# Mutations in an antibody Fv designed against a HicB family antitoxin

The target was the type II toxin-antitoxin system HicB family antitoxin from Negativicoccus succinicivorans.

Target sequence: MNKRYPAIFTKEGSGKYAVSFPDLDGCYTCGNSPNEAMENAAEASGLFLVSALEDGETVPEPSKLEDITCDENEIVAYVVADINDTQDLRNKT

Starting Fv, with VH and VL each numbered sequentially: VH: EVQLVQSGAEVKKPGDSLKISCKGSGYRFTSASIGWVRQKPGKGLEWMGIIAIFNNFTRYSPSSLGQVSISVDKSISTAYLQWSSLKASDTAMYYCARRPNRLRKDWPIQAFDYWGQGTLVTVSS VL: QSVLTQPPSVSAAPGQKVTISCSGSNSNIGRNYVSWYQQLPETAPKLLIYEDNKRPSGIPDRFSGSKSGTSATLGITGLQTGDEADYYCGTMDKKLFIFVFGTGTKVTVL

All structures and outcomes below were computed, and none was verified by experiment.

## Trial 1. VH F57->T

The VH F57->T variant was predicted to bind the target less well than the starting design. In CDR-H2, F57 had lain against target strand residues Y28, T29 and C30. With threonine, the complex could not be modelled reliably, suggesting that a small polar group could not replace the ring. The parent, meaning the best design so far, was unchanged.

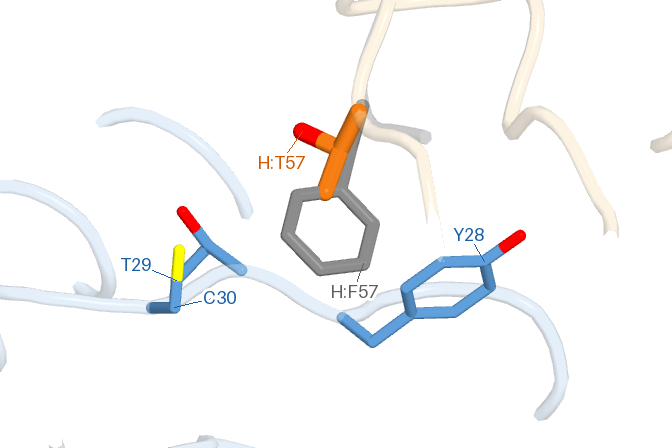
VH F57->T beside target Y28, T29 and C30, with the old side chain in gray, the new one in orange and target residues in blue. These views use one predicted model apiece and draw its polar contacts as dashes; the discussion ignores those that don't recur across predictions.

## Trial 2. VH L103->V

With VH L103->V, predicted binding went up. This CDR-H3 leucine had contacted target F48, A52 and E57, whereas the shorter valine reached only A52 and E57. The contacts alone did not explain the gain. The variant became the parent.

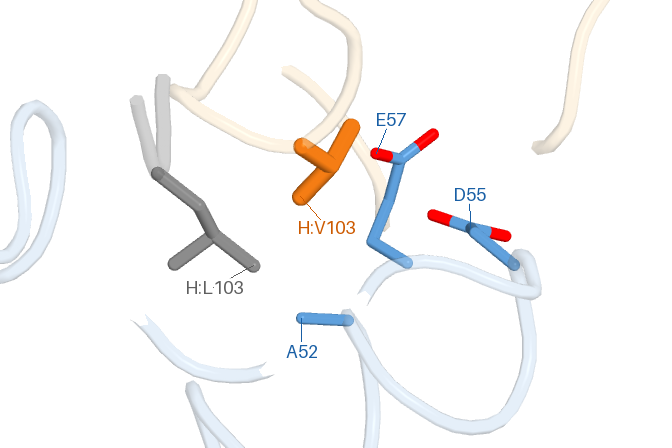
VH L103->V near target A52, D55 and E57, with the old binder superimposed on the new pose.

## Trial 3. VH I109->R

Modelled binding strength for VH I109->R seemed level with the parent's. In CDR-H3, isoleucine had grazed target D25, and arginine rested against it without forming a salt bridge. VH R102 gained a salt bridge to target D55 but lost its backbone hydrogen bond to D25, so these and other shifts may have cancelled out. The parent was retained.

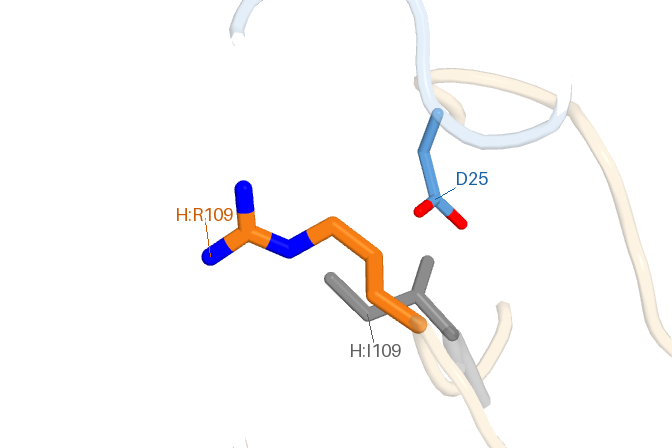
VH I109->R beside target D25.

## Trial 4. VH I109->R and VL M92->F

Introducing VH I109->R with VL M92->F improved predicted binding. VH R109, like the isoleucine, only brushed target D25. In CDR-L3, however, F92 packed against target Y28, which methionine had scarcely reached. Because the arginine alone had been neutral, this aromatic contact was the likelier source of the gain. Both mutations were carried forward.

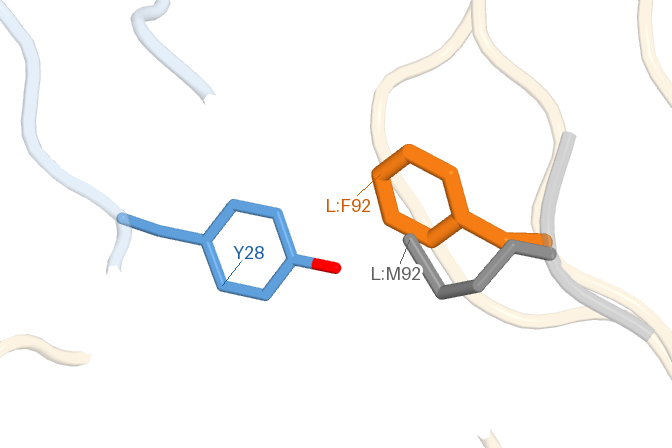
VL M92->F beside target Y28.

## Trial 5. VH F54->I and VL F97->H

Given VH F54->I and VL F97->H, the Fv was expected to bind far worse. In CDR-H2, F54 had nestled among target C27, A44, L47 and F48, while isoleucine met only L47 and S51. In CDR-L3, F97 had covered target A18, V19, S20 and Y28, while histidine met T10 and A18. Either loss of nonpolar packing could have been responsible, and neither mutation was kept.

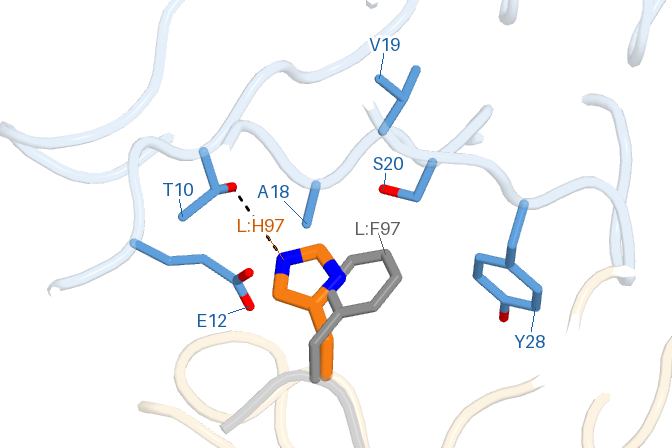
VL F97->H with target T10, E12, A18, V19, S20 and Y28.

## Trial 6. VH R99->K

VH R99->K was predicted to reduce affinity relative to the parent. Lysine preserved the CDR-H3 salt bridge to target D25, and VH R28 and V103 even gained contacts. Charge alone therefore seemed insufficient, perhaps because arginine's flat guanidinium group suited the carboxylate better. R99 was retained.

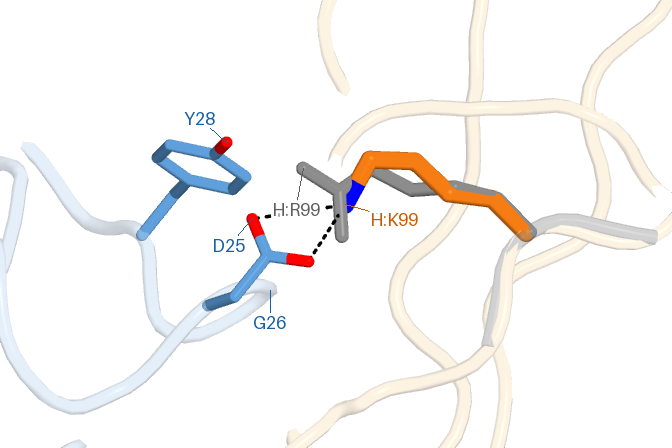
VH R99->K with target D25, G26 and Y28.

## Trial 7. VL L96->A

The VL L96->A variant was predicted to bind no differently from the parent. Neither side chain at this CDR-L3 position made a persistent target contact, which probably explained the tolerance. A new hydrogen bond from VH R28 to target S51 brought no evident benefit, and the parent was unchanged.

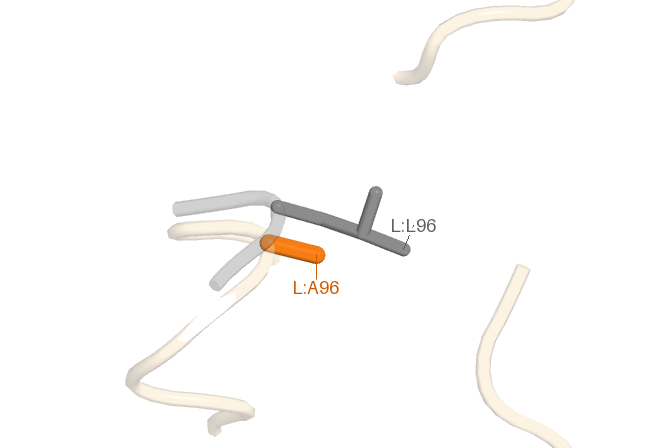
VL L96->A, with no target residue near enough to be drawn.

## Trial 8. VH Q110->Y

With VH Q110->Y, computed binding fell sharply. The CDR-H3 glutamine had only skimmed target D25, whereas tyrosine lay against it and hydrogen-bonded to it through the backbone. VH S31 also gained a hydrogen bond to target D55. These added contacts left the drop unexplained, and the mutation was discarded.

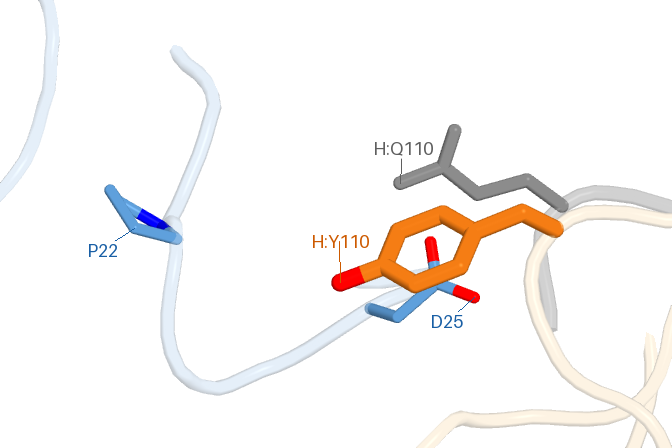
VH Q110->Y near target P22 and D25.

## Trial 9. VH R28->Y

Predicted binding strength for VH R28->Y was lower than the parent's. In CDR-H1, arginine had formed salt bridges with E54 and D55 on the target helix. Tyrosine leaned on D55 but, being uncharged, could replace neither bridge, which likely accounted for the decline. R28 was retained.

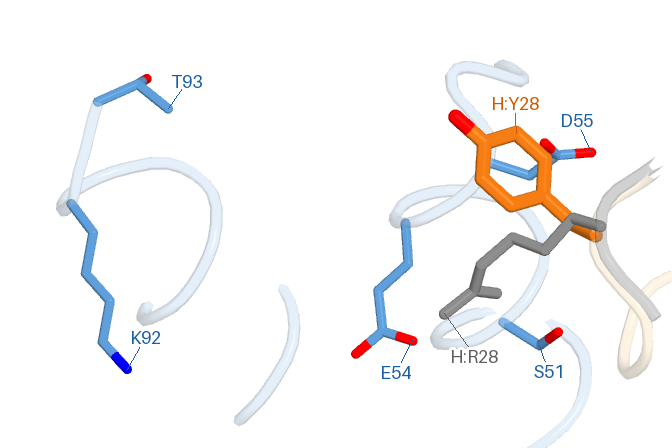
VH R28->Y with target S51, E54, D55, K92 and T93.

## Trial 10. VH R99->K and Q110->D

Introducing VH R99->K with VH Q110->D weakened modelled binding. K99 again paired with target D25. D110 made a backbone hydrogen bond to D25 but brought a second negative charge close to it. Since the lysine alone had been unfavorable, the decline could not be assigned to that repulsion. Neither mutation was kept.

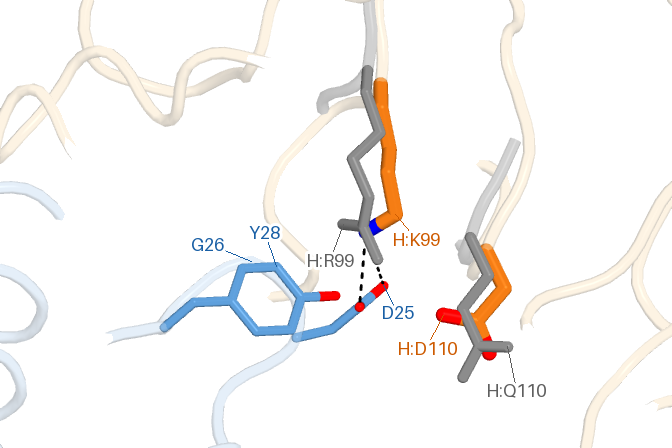
VH R99->K and Q110->D with target D25, G26 and Y28.

## Trial 11. VH R59->K

Given VH R59->K, the Fv was expected to bind much less well. Both residues formed a salt bridge from CDR-H2 to E12 on a target strand, so the contacts did not account for so large a loss. Arginine's reach and extra hydrogen-bond donors may have mattered. R59 was retained.

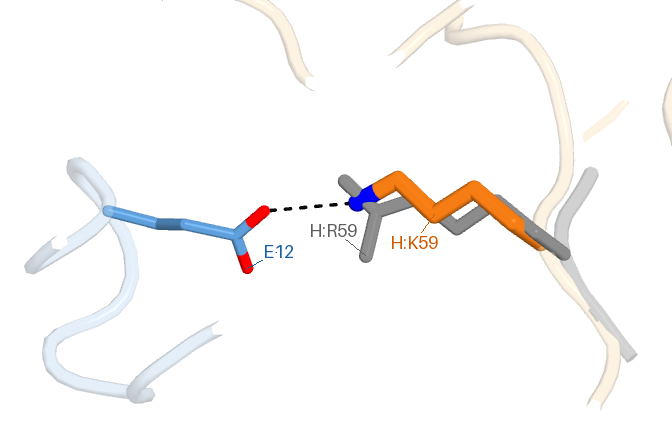
VH R59->K beside target E12.

## Trial 12. VL K94->I and F97->Y

VL K94->I with VL F97->Y was predicted to reduce affinity greatly. In CDR-L3, K94 had hydrogen-bonded to target S20, whereas isoleucine only grazed target T10 and E74. Y97 contacted target T10, A18 and S20 and hydrogen-bonded to S20 and the V19 backbone, but lost the contact with Y28. The new bonds apparently did not offset the losses, though the two effects could not be separated. Both mutations were dropped.

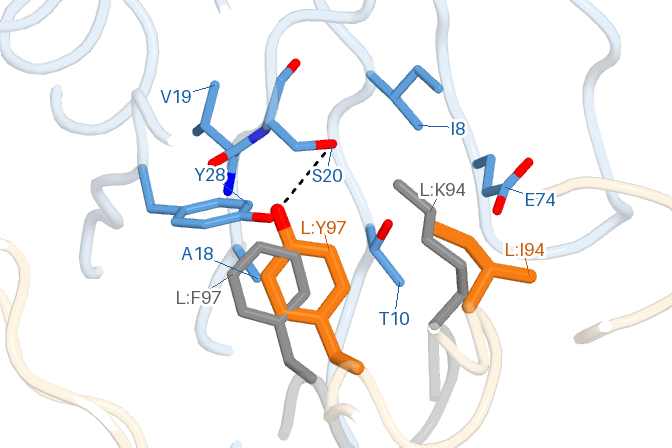
VL K94->I and F97->Y with target I8, T10, A18, V19, S20, Y28 and E74.

## Trial 13. VH F57->G and R99->Y

The variant with VH F57->G and VH R99->Y was predicted to bind far worse, and no dependable complex emerged. Glycine removed the ring that had covered target Y28, T29 and C30, and tyrosine removed the charge paired with target D25. Both positions had been sensitive to single mutations, so both may have contributed. The parent was retained.

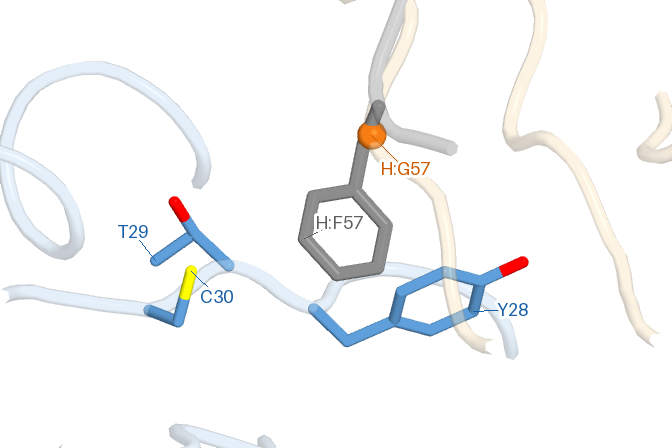
VH F57->G beside target Y28, T29 and C30.

## Trial 14. VH F54->H and R59->E

With VH F54->H and VH R59->E, predicted binding dropped steeply, and the Fv could not be placed with confidence. Histidine replaced a nonpolar ring that had contacted target C27, A44, L47 and F48, while glutamate put a negative charge where arginine had paired with target E12. Either change could plausibly have disrupted the interface, and neither was kept.

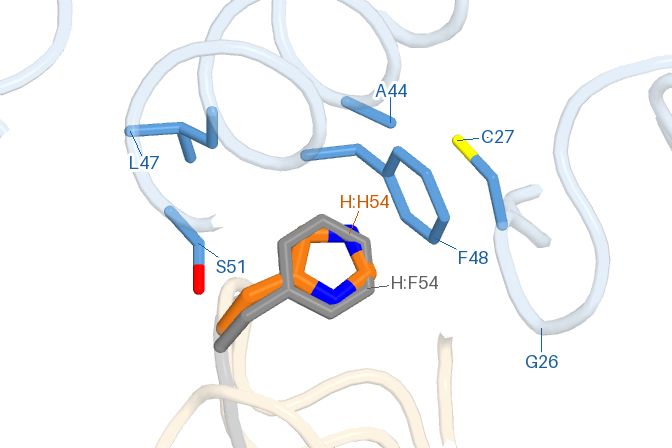
VH F54->H with target G26, C27, A44, L47, F48 and S51.

## Trial 15. VL K94->Q

Computed binding strength for VL K94->Q was higher than the parent's. Glutamine kept the hydrogen bond to target S20, suggesting that this position needed polarity rather than charge. Elsewhere, VL R31 lost its salt bridge to target D71, so the contacts offered no clear reason for the gain. The variant became the parent.

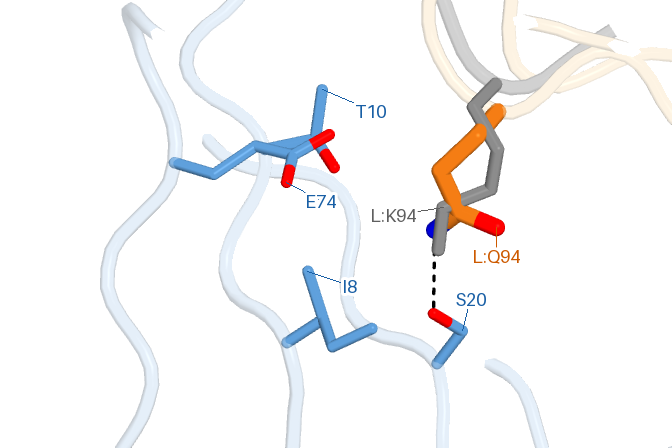
VL K94->Q with target I8, T10, S20 and E74.

## Trial 16. VH S31->F and F54->W

Introducing VH S31->F with VH F54->W greatly weakened predicted binding. In CDR-H1, serine had hardly reached target D55, whereas phenylalanine pressed against S51 and D55. W54 kept target C27 and L47 but exchanged F48 for A44, and VH R102 lost its packing against target E57. Two larger side chains may have crowded the target helix, though neither was tested alone. Both were discarded.

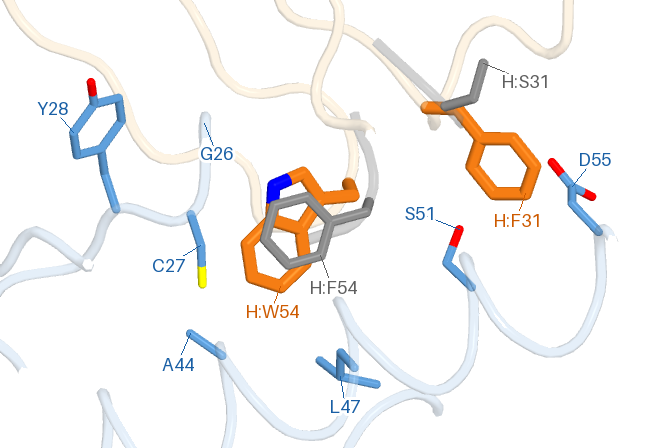
VH S31->F and F54->W with target G26, C27, Y28, A44, L47, S51 and D55.

## Trial 17. VH N101->G and VL F97->L

Given VH N101->G and VL F97->L, the Fv was expected to bind far less well. In CDR-H3, N101 had rested on target G26, while glycine only brushed D25 and F48 and may have loosened the loop. VL L97 contacted target T10 and A18, giving up V19, S20 and Y28. The loss could not be attributed to either mutation alone, and the parent was retained.

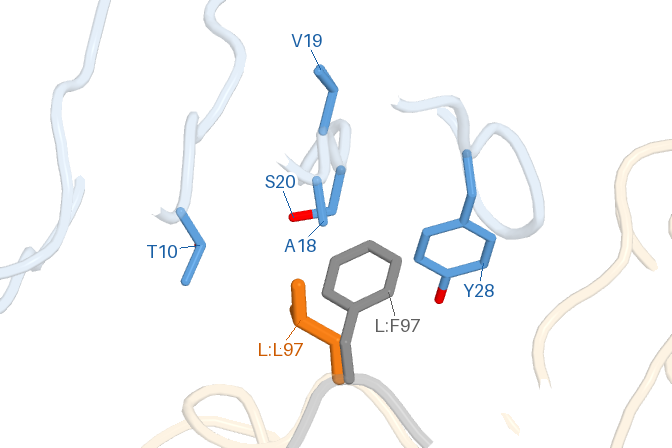
VL F97->L with target T10, A18, V19, S20 and Y28.

## Final design and what the predictions favored

The best design came from trial 15 and carried VH L103->V, VH I109->R, VL M92->F and VL K94->Q. It was predicted to bind far better than the starting Fv, with a confidently modelled interface.

Final sequence: VH: EVQLVQSGAEVKKPGDSLKISCKGSGYRFTSASIGWVRQKPGKGLEWMGIIAIFNNFTRYSPSSLGQVSISVDKSISTAYLQWSSLKASDTAMYYCARRPNRVRKDWPRQAFDYWGQGTLVTVSS VL: QSVLTQPPSVSAAPGQKVTISCSGSNSNIGRNYVSWYQQLPETAPKLLIYEDNKRPSGIPDRFSGSKSGTSATLGITGLQTGDEADYYCGTFDQKLFIFVFGTGTKVTVL

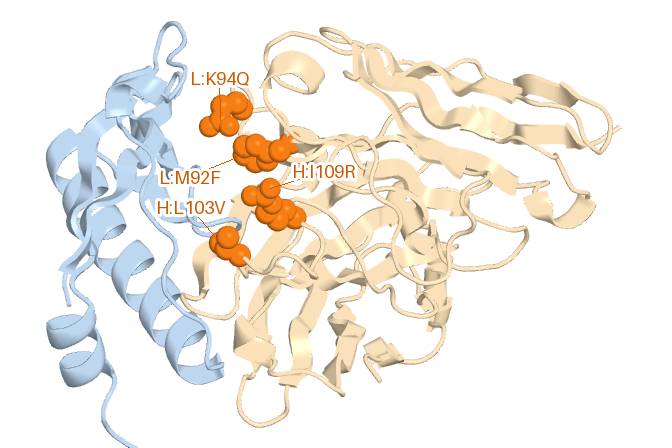
The whole final complex, with the target in pale blue, the binder in pale orange and side chains differing from the start as orange spheres.

The predictions favored phenylalanines on the target's uncharged surfaces. VH F57 covered target Y28, T29 and C30, VH F54 met C27, L47 and F48, and VL F97 spanned A18, V19, S20 and Y28. Target Y28 was a focal point, also contacting VL F92 and hydrogen-bonding with VH R99 and, through its backbone, VH N55. Every variant that replaced VH F54, VH F57 or VL F97 fared worse, although only F57 was mutated alone.

The target's acidic residues favored arginine: VH R28 for E54 and D55, VH R59 for E12, and VH R99 for D25. Lysine fell short at the latter two positions even with the salt bridge intact. In the final model, VH R102 also paired with target D55 and E57, VH R104 with E57, and VL R31 with E74, but these positions were not varied.

Valine was preferred to leucine at VH 103, which finally lay against target P60, and neutral glutamine was preferred to lysine at VL 94, facing target S20. The predictions argued against replacing the central phenylalanines, exchanging the tested arginines even for lysine, or placing tyrosine at VH 110. Additional contacts were not in themselves a sign of better predicted binding.